The antibody Fv in this run covered a surface formed by the end of a helix, the loop following it, and a second loop leading into another helix. The target was a DUF5659 domain-containing protein from the Parcubacteria group, possibly a single domain of it. Every structure and binding outcome here was computed, not measured.

Target sequence: MTMNQNNKDFRTADLSLTAALCVSGFVVEEMERVSPTRSVFIFQNSAGLQEGVNAYWRGDLRVEPQAFFNQLKTLKARIYER

Starting Fv: VH: EVQLVQSGAEVKKPGSSVKVSCKASGGSFRSSIINWVRQAPGQGLEWMGGINLNVGLANYAQKFQGRVTITADESTSTAYMELSSLRSEDTAVYFCARTDLRNHTGFDIWGQGTMVTVSS VL: QSVLTQPPSASGTPGLRVTISCSGSSSIIGSRYVNWYQHLPGTAPKLLIHSNNERPSGVPDRFSGSKSGTSASLAISGLQSEDEADYYCAALEAISWSSVFGGGTKLTVL

Co-folded model of the target and the binder:
């Protein structure tokens, strides 16, 4: 059995996680619309991304609050953009 | 081709401030962190801080917290580092360097360096 | 004292292999990605190795990096006179995009 550890992307529909990752120094490469109200955000799987994701779910990720709020607004605008 | 071009050498008196510019060309400015690294004579490289241009947020090494301010102007694709309350120990070459936010491959593009001399 | 420790100097013979070490704690080396930079005084540093062992485009394959536990290593095979330079390890914390550099190693090619 061969595992491909070279997975090129990380995918999430969680808006809060996505905003937190953007403030933490990652960038959304691509967005895929799943429905009019749901999109999947795609990050390149780079150094530190998985640690950021793990820290978020542990409750250990710290982000500047105004930057986080601004990212939420930006990402939400992208969801509803044509 | 991405390039970083820095402002010219400066001579400053103790107690004053210096502001060094770092202009980016040939690539996406917003998908970057612009870092500032200095090297005093006979010393090693020392990270001072960096600005995440995607969100407009700067972080600083604790040693420089309170004396350094890193900013950027997206319209001119230029980042700035201002160091205040200068002392002779701040005499160094100051480099800007890019981290690509998409892949985090370290400091892959460097400016040419700016010599800052602090003397009375 | 730097949290990353490098020998202040190293030497090697043309055509042979030299290694440069970078030591830290498990919280510094073990939890972060290690990068390596070549620095010729009077010029800008150059990225040699990122993400512990990856070479950027344009870096010769005679440069290699590795990481285990609390240490990282840069190896240069087929040593050439132009490899005489200062070499820095750096640990990157991607989440905060902070970096810490080792003290540097001056490599002499004899």
């Amino acid at each position: 059995m061969t595992m491909n550890q070279n997975n090129k992307d990380f995918r999430t529909a969680d808006l809060s996680l996505t905003a937190a990752l953007c403030v933490s120094g990652f960038v959304v490469e691509e967005m895929e619309r799943v429905s009019p109200t749901r999109s999947v955000f795609i990050f390149q799987n780079s150094a530190g991304l998985q640690e950021g994701v793990n820290a978020y779910w542990r409750g250990d990720l710290r982000v500047e609050p105004q930057a986080f709020f601004n990212q939420l607004k930006t990402l939400k605008a992208r969801i509803y953009e044509r | 081709e991405v390039q970083l071009v820095q402002s010219g050498a400066e001579v400053k008196k103790p107690g004053s401030s210096v502001k060094v510019s770092c202009k980016a060309s040939g690539g996406s400015f917003r998908s970057s962190i612009i870092n500032w690294v200095r090297q005093a004579p006979g010393q090693g490289l020392e990270w001072m801080g960096g600005i995440n241009l995607n969100v407009g947020l700067a972080n600083y090494a604790q040693k420089f917290q309170g004396r350094v301010t890193i900013t950027a102007d997206e319209s001119t694709s230029t980042a700035y580092m201002e160091l205040s309350s200068l002392r002779s120990e701040d005499t160094a070459v100051y480099f800007c360097a890019r981290t690509d936010l998409r892949n985090h491959t370290g400091f892959d593009i460097w400016g040419q360096g700016t010599m800052v001399t602090v003397s009375s | 004292q730097s949290v990353l420790t490098q020998p202040p100097s190293a030497s090697g013979t043309p055509g042979l292999r030299v290694t440069i070490s970078c030591s830290g704690s498990s919280s510094i080396i073990g939890s972060r990605y290690v990068n390596w930079y070549q620095h010729l005084p009077g010029t800008a540093p150059k990225l040699l190795i990122h993400s512990n062992n990856e070479r950027p485009s344009g870096v010769p394959d005679r440069f290699s990096g590795s990481k285990s536990g609390t240490s990282a290593s840069l190896a240069i095979s087929g040593l050439q006179s132009e490899d005489e330079a200062d070499y820095y390890c750096a640990a990157l914390e991607a989440i905060s995009w902070s970096s810490v550099f080792g003290g540097g190693t001056k490599l002499t090619v004899l």

Residues were numbered sequentially along each chain, not by an antibody scheme. Each mutant was built on the current lead, initially the starting Fv, and compared with it.

The first mutant was heavy-chain R102K/light-chain I95M. R102, in CDR-H3, had rested against target V27 and E29, and I95, in CDR-L3, against target E51 and G52. Where these mutations were made, predicted affinity was roughly preserved, and neither was kept. M95 made the same contacts as isoleucine, while the shorter K102 held V27 but lost E29. Both swaps conserved charge or hydrophobicity, which probably explained the small effect.

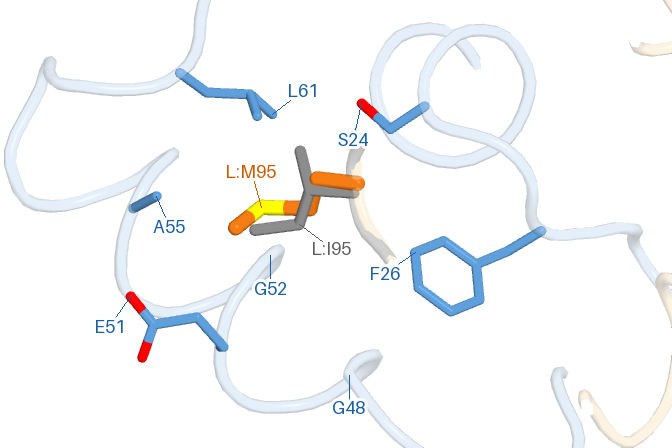
Light-chain I95M near target F26, E51 and G52, with the old side chain gray, the new one orange and target residues blue. Throughout, dashed lines are the polar contacts of just the one model drawn; the text counts only contacts that most of the models share.

Heavy-chain N52Y replaced a CDR-H2 asparagine that hydrogen-bonded to the backbone of target C22. The mutation was expected to weaken the complex severely and was dropped. The Fv could no longer be placed reliably on the target. A bulky ring probably could not fit where the short amide had reached the main chain.

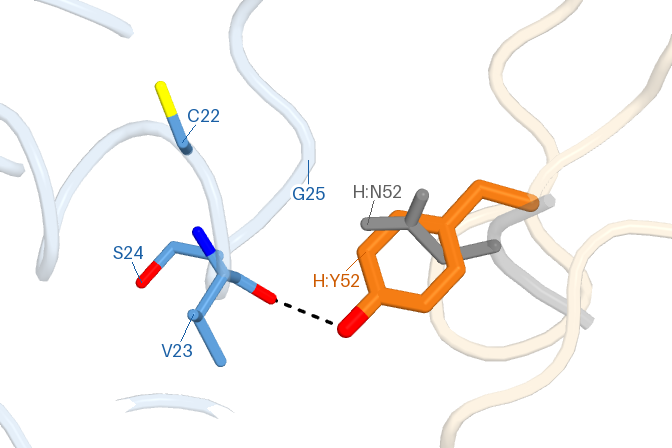
Heavy-chain N52Y beside target C22, V23, S24 and G25.

Next came heavy-chain H104F/light-chain S51Q. H104, in CDR-H3, had hydrogen-bonded to the backbone of target G25 and leaned on F26, while S51, in CDR-L2, only grazed target A47. Predicted binding went down sharply, and the lead stood. No dependable complex emerged. Phenylalanine offers a ring but no side-chain hydrogen bond, making H104F the likelier cause, although the two were not separated.

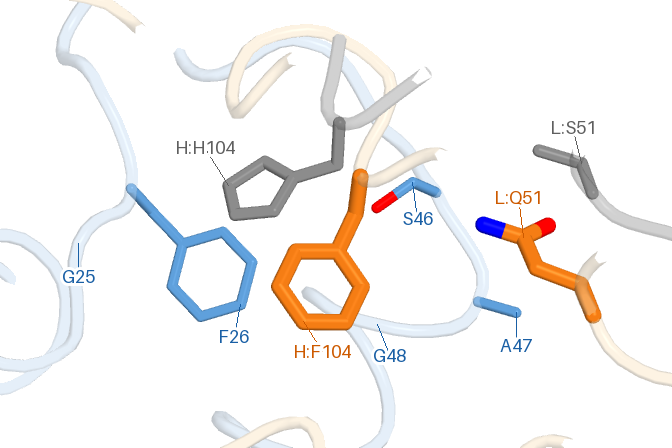
Heavy-chain H104F/light-chain S51Q with target G25, F26 and A47.

In heavy-chain S31H/L101A, the CDR-H1 serine had made no consistent target contact, whereas the CDR-H3 leucine had lain against target G25 and V27. Computationally, this mutant bound better and became the current lead. H31 reached target V27, and A101 merely brushed G25, F26 and V27. Heavy-chain I33 gained contact with target G25, while heavy-chain V55 lost V23. Histidine may have taken over covering V27 as alanine let the loop settle differently, but neither mutation could be credited alone.

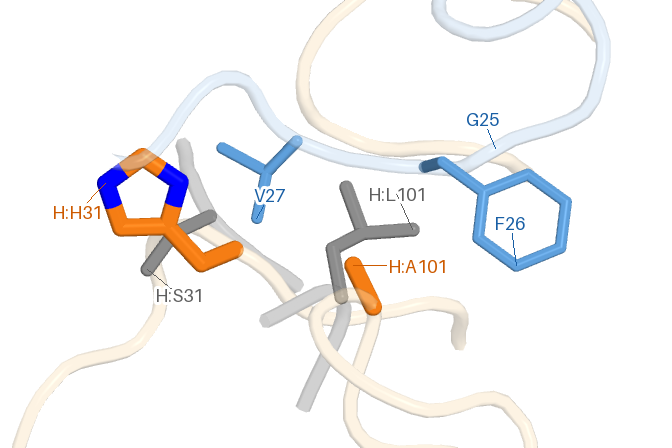
Heavy-chain S31H/L101A around target G25, F26 and V27.

Heavy-chain N54F/A101W changed two lightly engaged residues: N54, in CDR-H2, had skimmed target V27, and A101 the G25–V27 stretch. In terms of predicted binding, the pair was a long step backward and was discarded. Its position on the target was uncertain. Two large rings aimed at the same short loop may have crowded it.

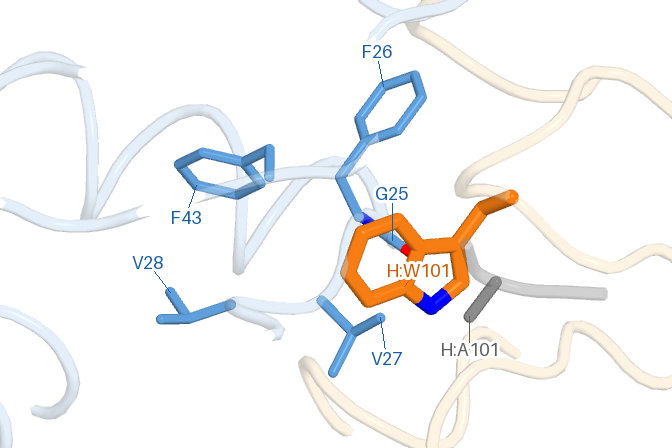
Heavy-chain A101W, overlaid on the earlier design's pose, with target G25, F26 and V27.

Heavy-chain L57N altered a CDR-H2 leucine that had sat against target E64. For binding to the target, it was predicted to be beneficial, and it joined the current lead. N57 hydrogen-bonded to the backbone of target V23, and light-chain W97 gained a bond to the backbone of target S24. Helix ends often leave carbonyls exposed, so an amide there was plausibly more useful than a hydrophobic group beside a glutamate.

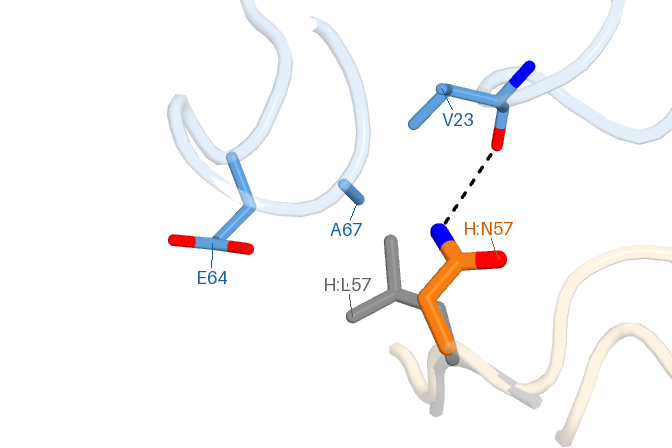
Heavy-chain L57N among target V23, E64 and A67.

Heavy-chain N54Y changed the asparagine that lightly touched target F26 and V27. With this mutation, modelled affinity fell steeply, so N54 stayed. No trustworthy binding arrangement was found. Because it was made alone, it showed that a ring here could be enough to upset the model, perhaps through lack of room or a distorted CDR-H2 turn.

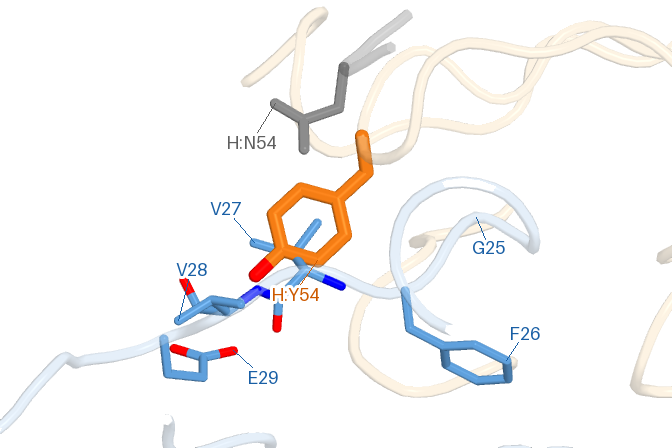
Heavy-chain N54Y, overlaid on the earlier design's pose, beside target F26 and V27.

Heavy-chain N52E/N57I replaced the asparagines bonded to the backbone of target C22 and V23, respectively. The pair was expected to weaken the complex greatly and was not kept. The model gave no reliable placement. Neither glutamate nor isoleucine can normally donate a side-chain hydrogen bond, so both attachments to the helix end were probably lost.

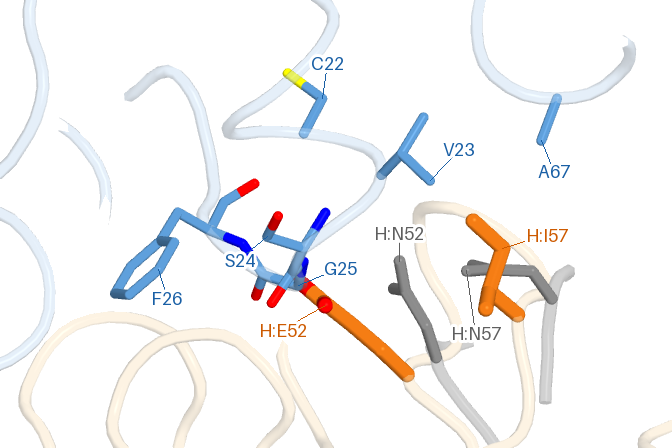
Heavy-chain N52E/N57I, overlaid on the earlier design's pose, with target C22, V23 and S24.

Heavy-chain N52M/A101L exchanged the partner of the target C22 backbone and restored leucine where alanine had brushed target G25–V27. Predicted binding dropped a long way, leaving the lead unchanged. The docking was again unresolved. Leucine had been accommodated in the starting Fv, albeit without H31, so suspicion fell mainly on methionine, which was longer than asparagine and lacked its amide.

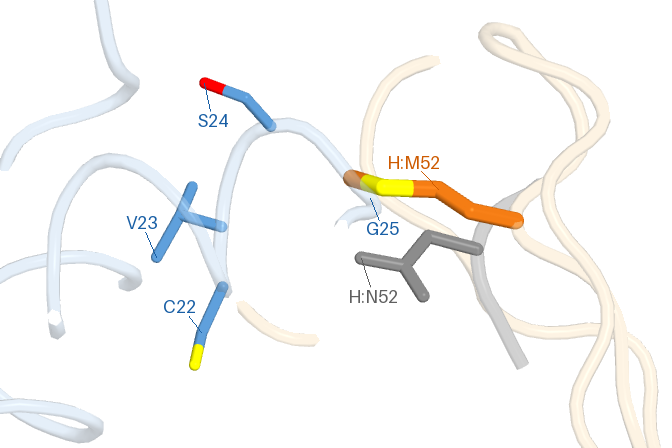
Heavy-chain N52M beside target C22, V23, S24 and G25.

In heavy-chain N57R/light-chain A94V, N57 had bonded to the target V23 backbone, and A94, in CDR-L3, had contacted target G48. Computationally, this mutant bound far less favorably than the current lead and was set aside. R57 kept the V23 bond, and V94 touched target E51 as well as G48. However, heavy-chain N52 switched its backbone bond from target C22 to G25, and heavy-chain N54 bonded to the target F26 backbone. Heavy-chain V55 lost target C22, and heavy-chain I33 lost G25. The long arginine may have displaced CDR-H2, since the losses were all on the heavy chain.

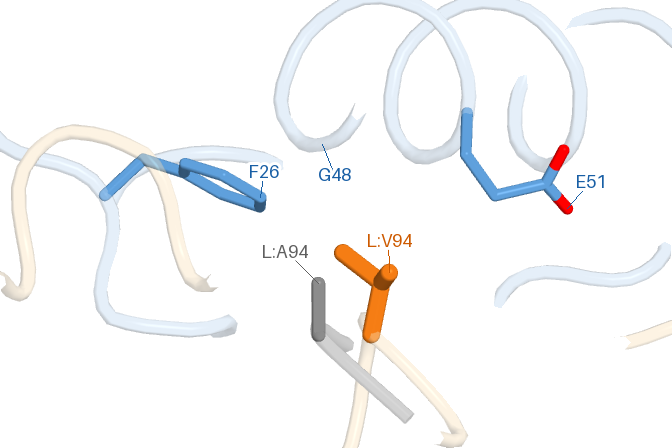
Light-chain A94V near target F26, G48 and E51.

Heavy-chain N103L/H104I changed neighbors in CDR-H3. N103 had grazed target Q44 and S46, while H104 had bonded to the G25 backbone and contacted G25 and F26. In predicted binding, this was a major step backward, and both were dropped. No convincing complex formed in the model. As with H104F, a nonpolar replacement removed the hydrogen-bonding group, a plausible shared cause, though N103L could have contributed.

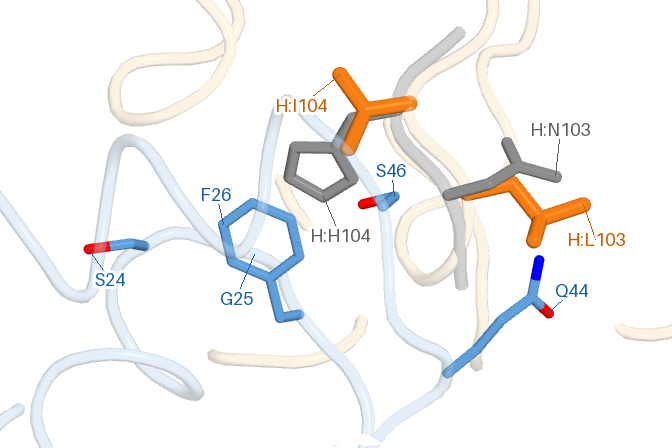
Heavy-chain N103L/H104I, overlaid on the earlier design's pose, with target G25, F26, Q44 and S46.

Heavy-chain N54Q/V55S changed the asparagine skimming target F26 and V27 and the valine resting on target C22 and Q71. The pair was predicted to be highly detrimental and was rejected. The Fv had no well-defined position. Serine would give up valine's hydrophobic cover, and glutamine added length where larger residues had already fared poorly, so either could have been responsible.

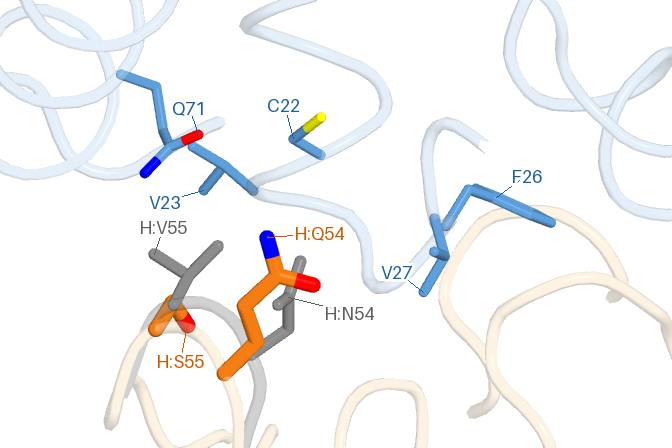
Heavy-chain N54Q/V55S, overlaid on the earlier design's pose, with target C22, F26, V27 and Q71.

Light-chain Y33K replaced a CDR-L1 tyrosine lying against target A47. Where this mutation was made, predicted affinity declined, and tyrosine was retained. K33 hardly reached A47, although heavy-chain V55 regained target V23. A flexible, charged side chain was probably a poorer cover for the alanine methyl than a flat ring.

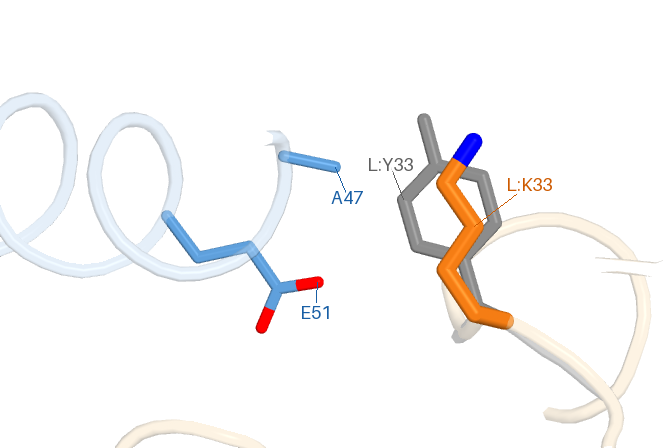
Light-chain Y33K near target A47 and E51.

Heavy-chain N54F/light-chain Y33L revisited the light touch on target F26 and V27 and the ring against target A47. It was expected to weaken the complex greatly and was not carried forward. L33 still contacted A47, but F54 found no lasting partner and the Fv shifted. Heavy-chain N52 and V55 both lost target C22, and heavy-chain I33 lost G25. Together with N54Y, this pointed toward the ring at heavy-chain 54, without clearing Y33L.

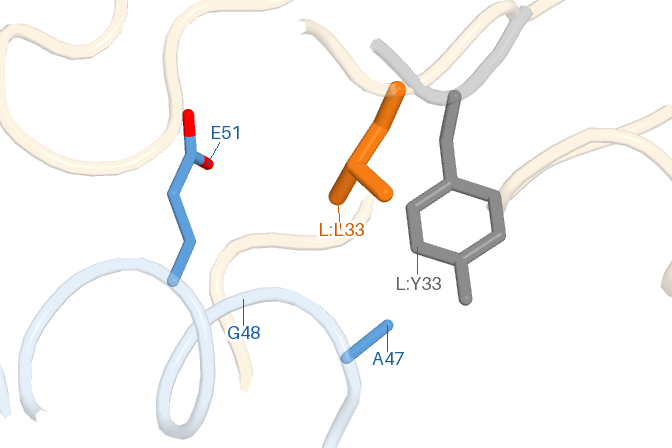
Light-chain Y33L near target A47, G48 and E51.

Light-chain A94V/S96G changed two CDR-L3 residues: A94 had contacted target G48, and S96 had no regular partner. Predicted binding went up, and this mutant became the current lead. V94 nestled against target F26, A47 and G48, and G96 formed a backbone-to-backbone hydrogen bond with target S24. Light-chain I95 gained target F26 but lost L61. On the heavy chain, V55 regained target V23 and R102 made a backbone hydrogen bond to target S46, while I33 and H104 lost packing against G25. Glycine's flexibility may have let the loop approach while valine filled the space beside F26. Their shares were unresolved, but the result suggested that N57R had been the trouble in the earlier A94V mutant.

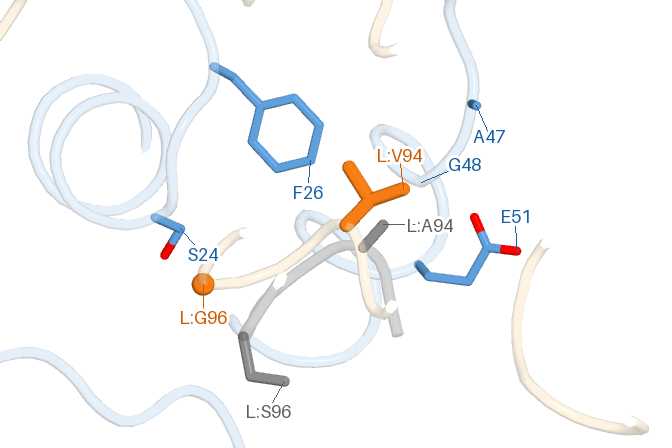
Light-chain A94V/S96G with target S24, F26, A47 and G48.

The best design overall carried heavy-chain S31H/L57N/L101A and light-chain A94V/S96G. It was predicted to bind far better than the starting Fv, with a confidently modelled interface.

Final Fv: VH: EVQLVQSGAEVKKPGSSVKVSCKASGGSFRHSIINWVRQAPGQGLEWMGGINLNVGNANYAQKFQGRVTITADESTSTAYMELSSLRSEDTAVYFCARTDARNHTGFDIWGQGTMVTVSS VL: QSVLTQPPSASGTPGLRVTISCSGSSSIIGSRYVNWYQHLPGTAPKLLIHSNNERPSGVPDRFSGSKSGTSASLAISGLQSEDEADYYCAALEVIGWSSVFGGGTKLTVL

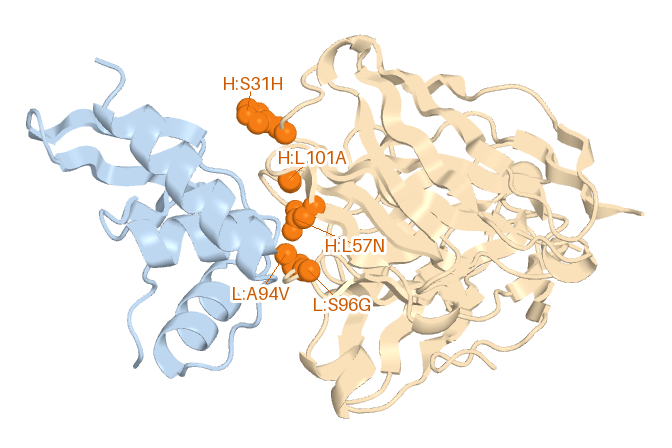
The whole final complex, with the target pale blue, the Fv pale orange and side chains that differ from the start as orange spheres.

The predictions favored a binder that hydrogen-bonded to the exposed backbone of target C22–G25. Short amides at heavy-chain 52 and 57 served C22 and V23, histidine at heavy-chain 104 served G25, and glycine at light-chain 96 met S24 through its main chain.

Around these bonds, they favored close hydrophobic cover: heavy-chain V55 on target C22 and V23, light-chain W97 on S24 and G25, light-chain V94 and I95 on F26, and light-chain Y33 on A47. Target V27 lay against heavy-chain H31, N54 and R102, with a small residue at heavy-chain 101 nearby. Conservative swaps at heavy-chain 102 and light-chain 95 were tolerated together.

The clearest things to avoid were rings at heavy-chain 52 or 54 and lysine at light-chain 33. Other larger residues at heavy-chain 52 and 54, arginine at heavy-chain 57 and nonpolar residues at heavy-chain 104 were also disfavored, though only ever tested alongside another mutation.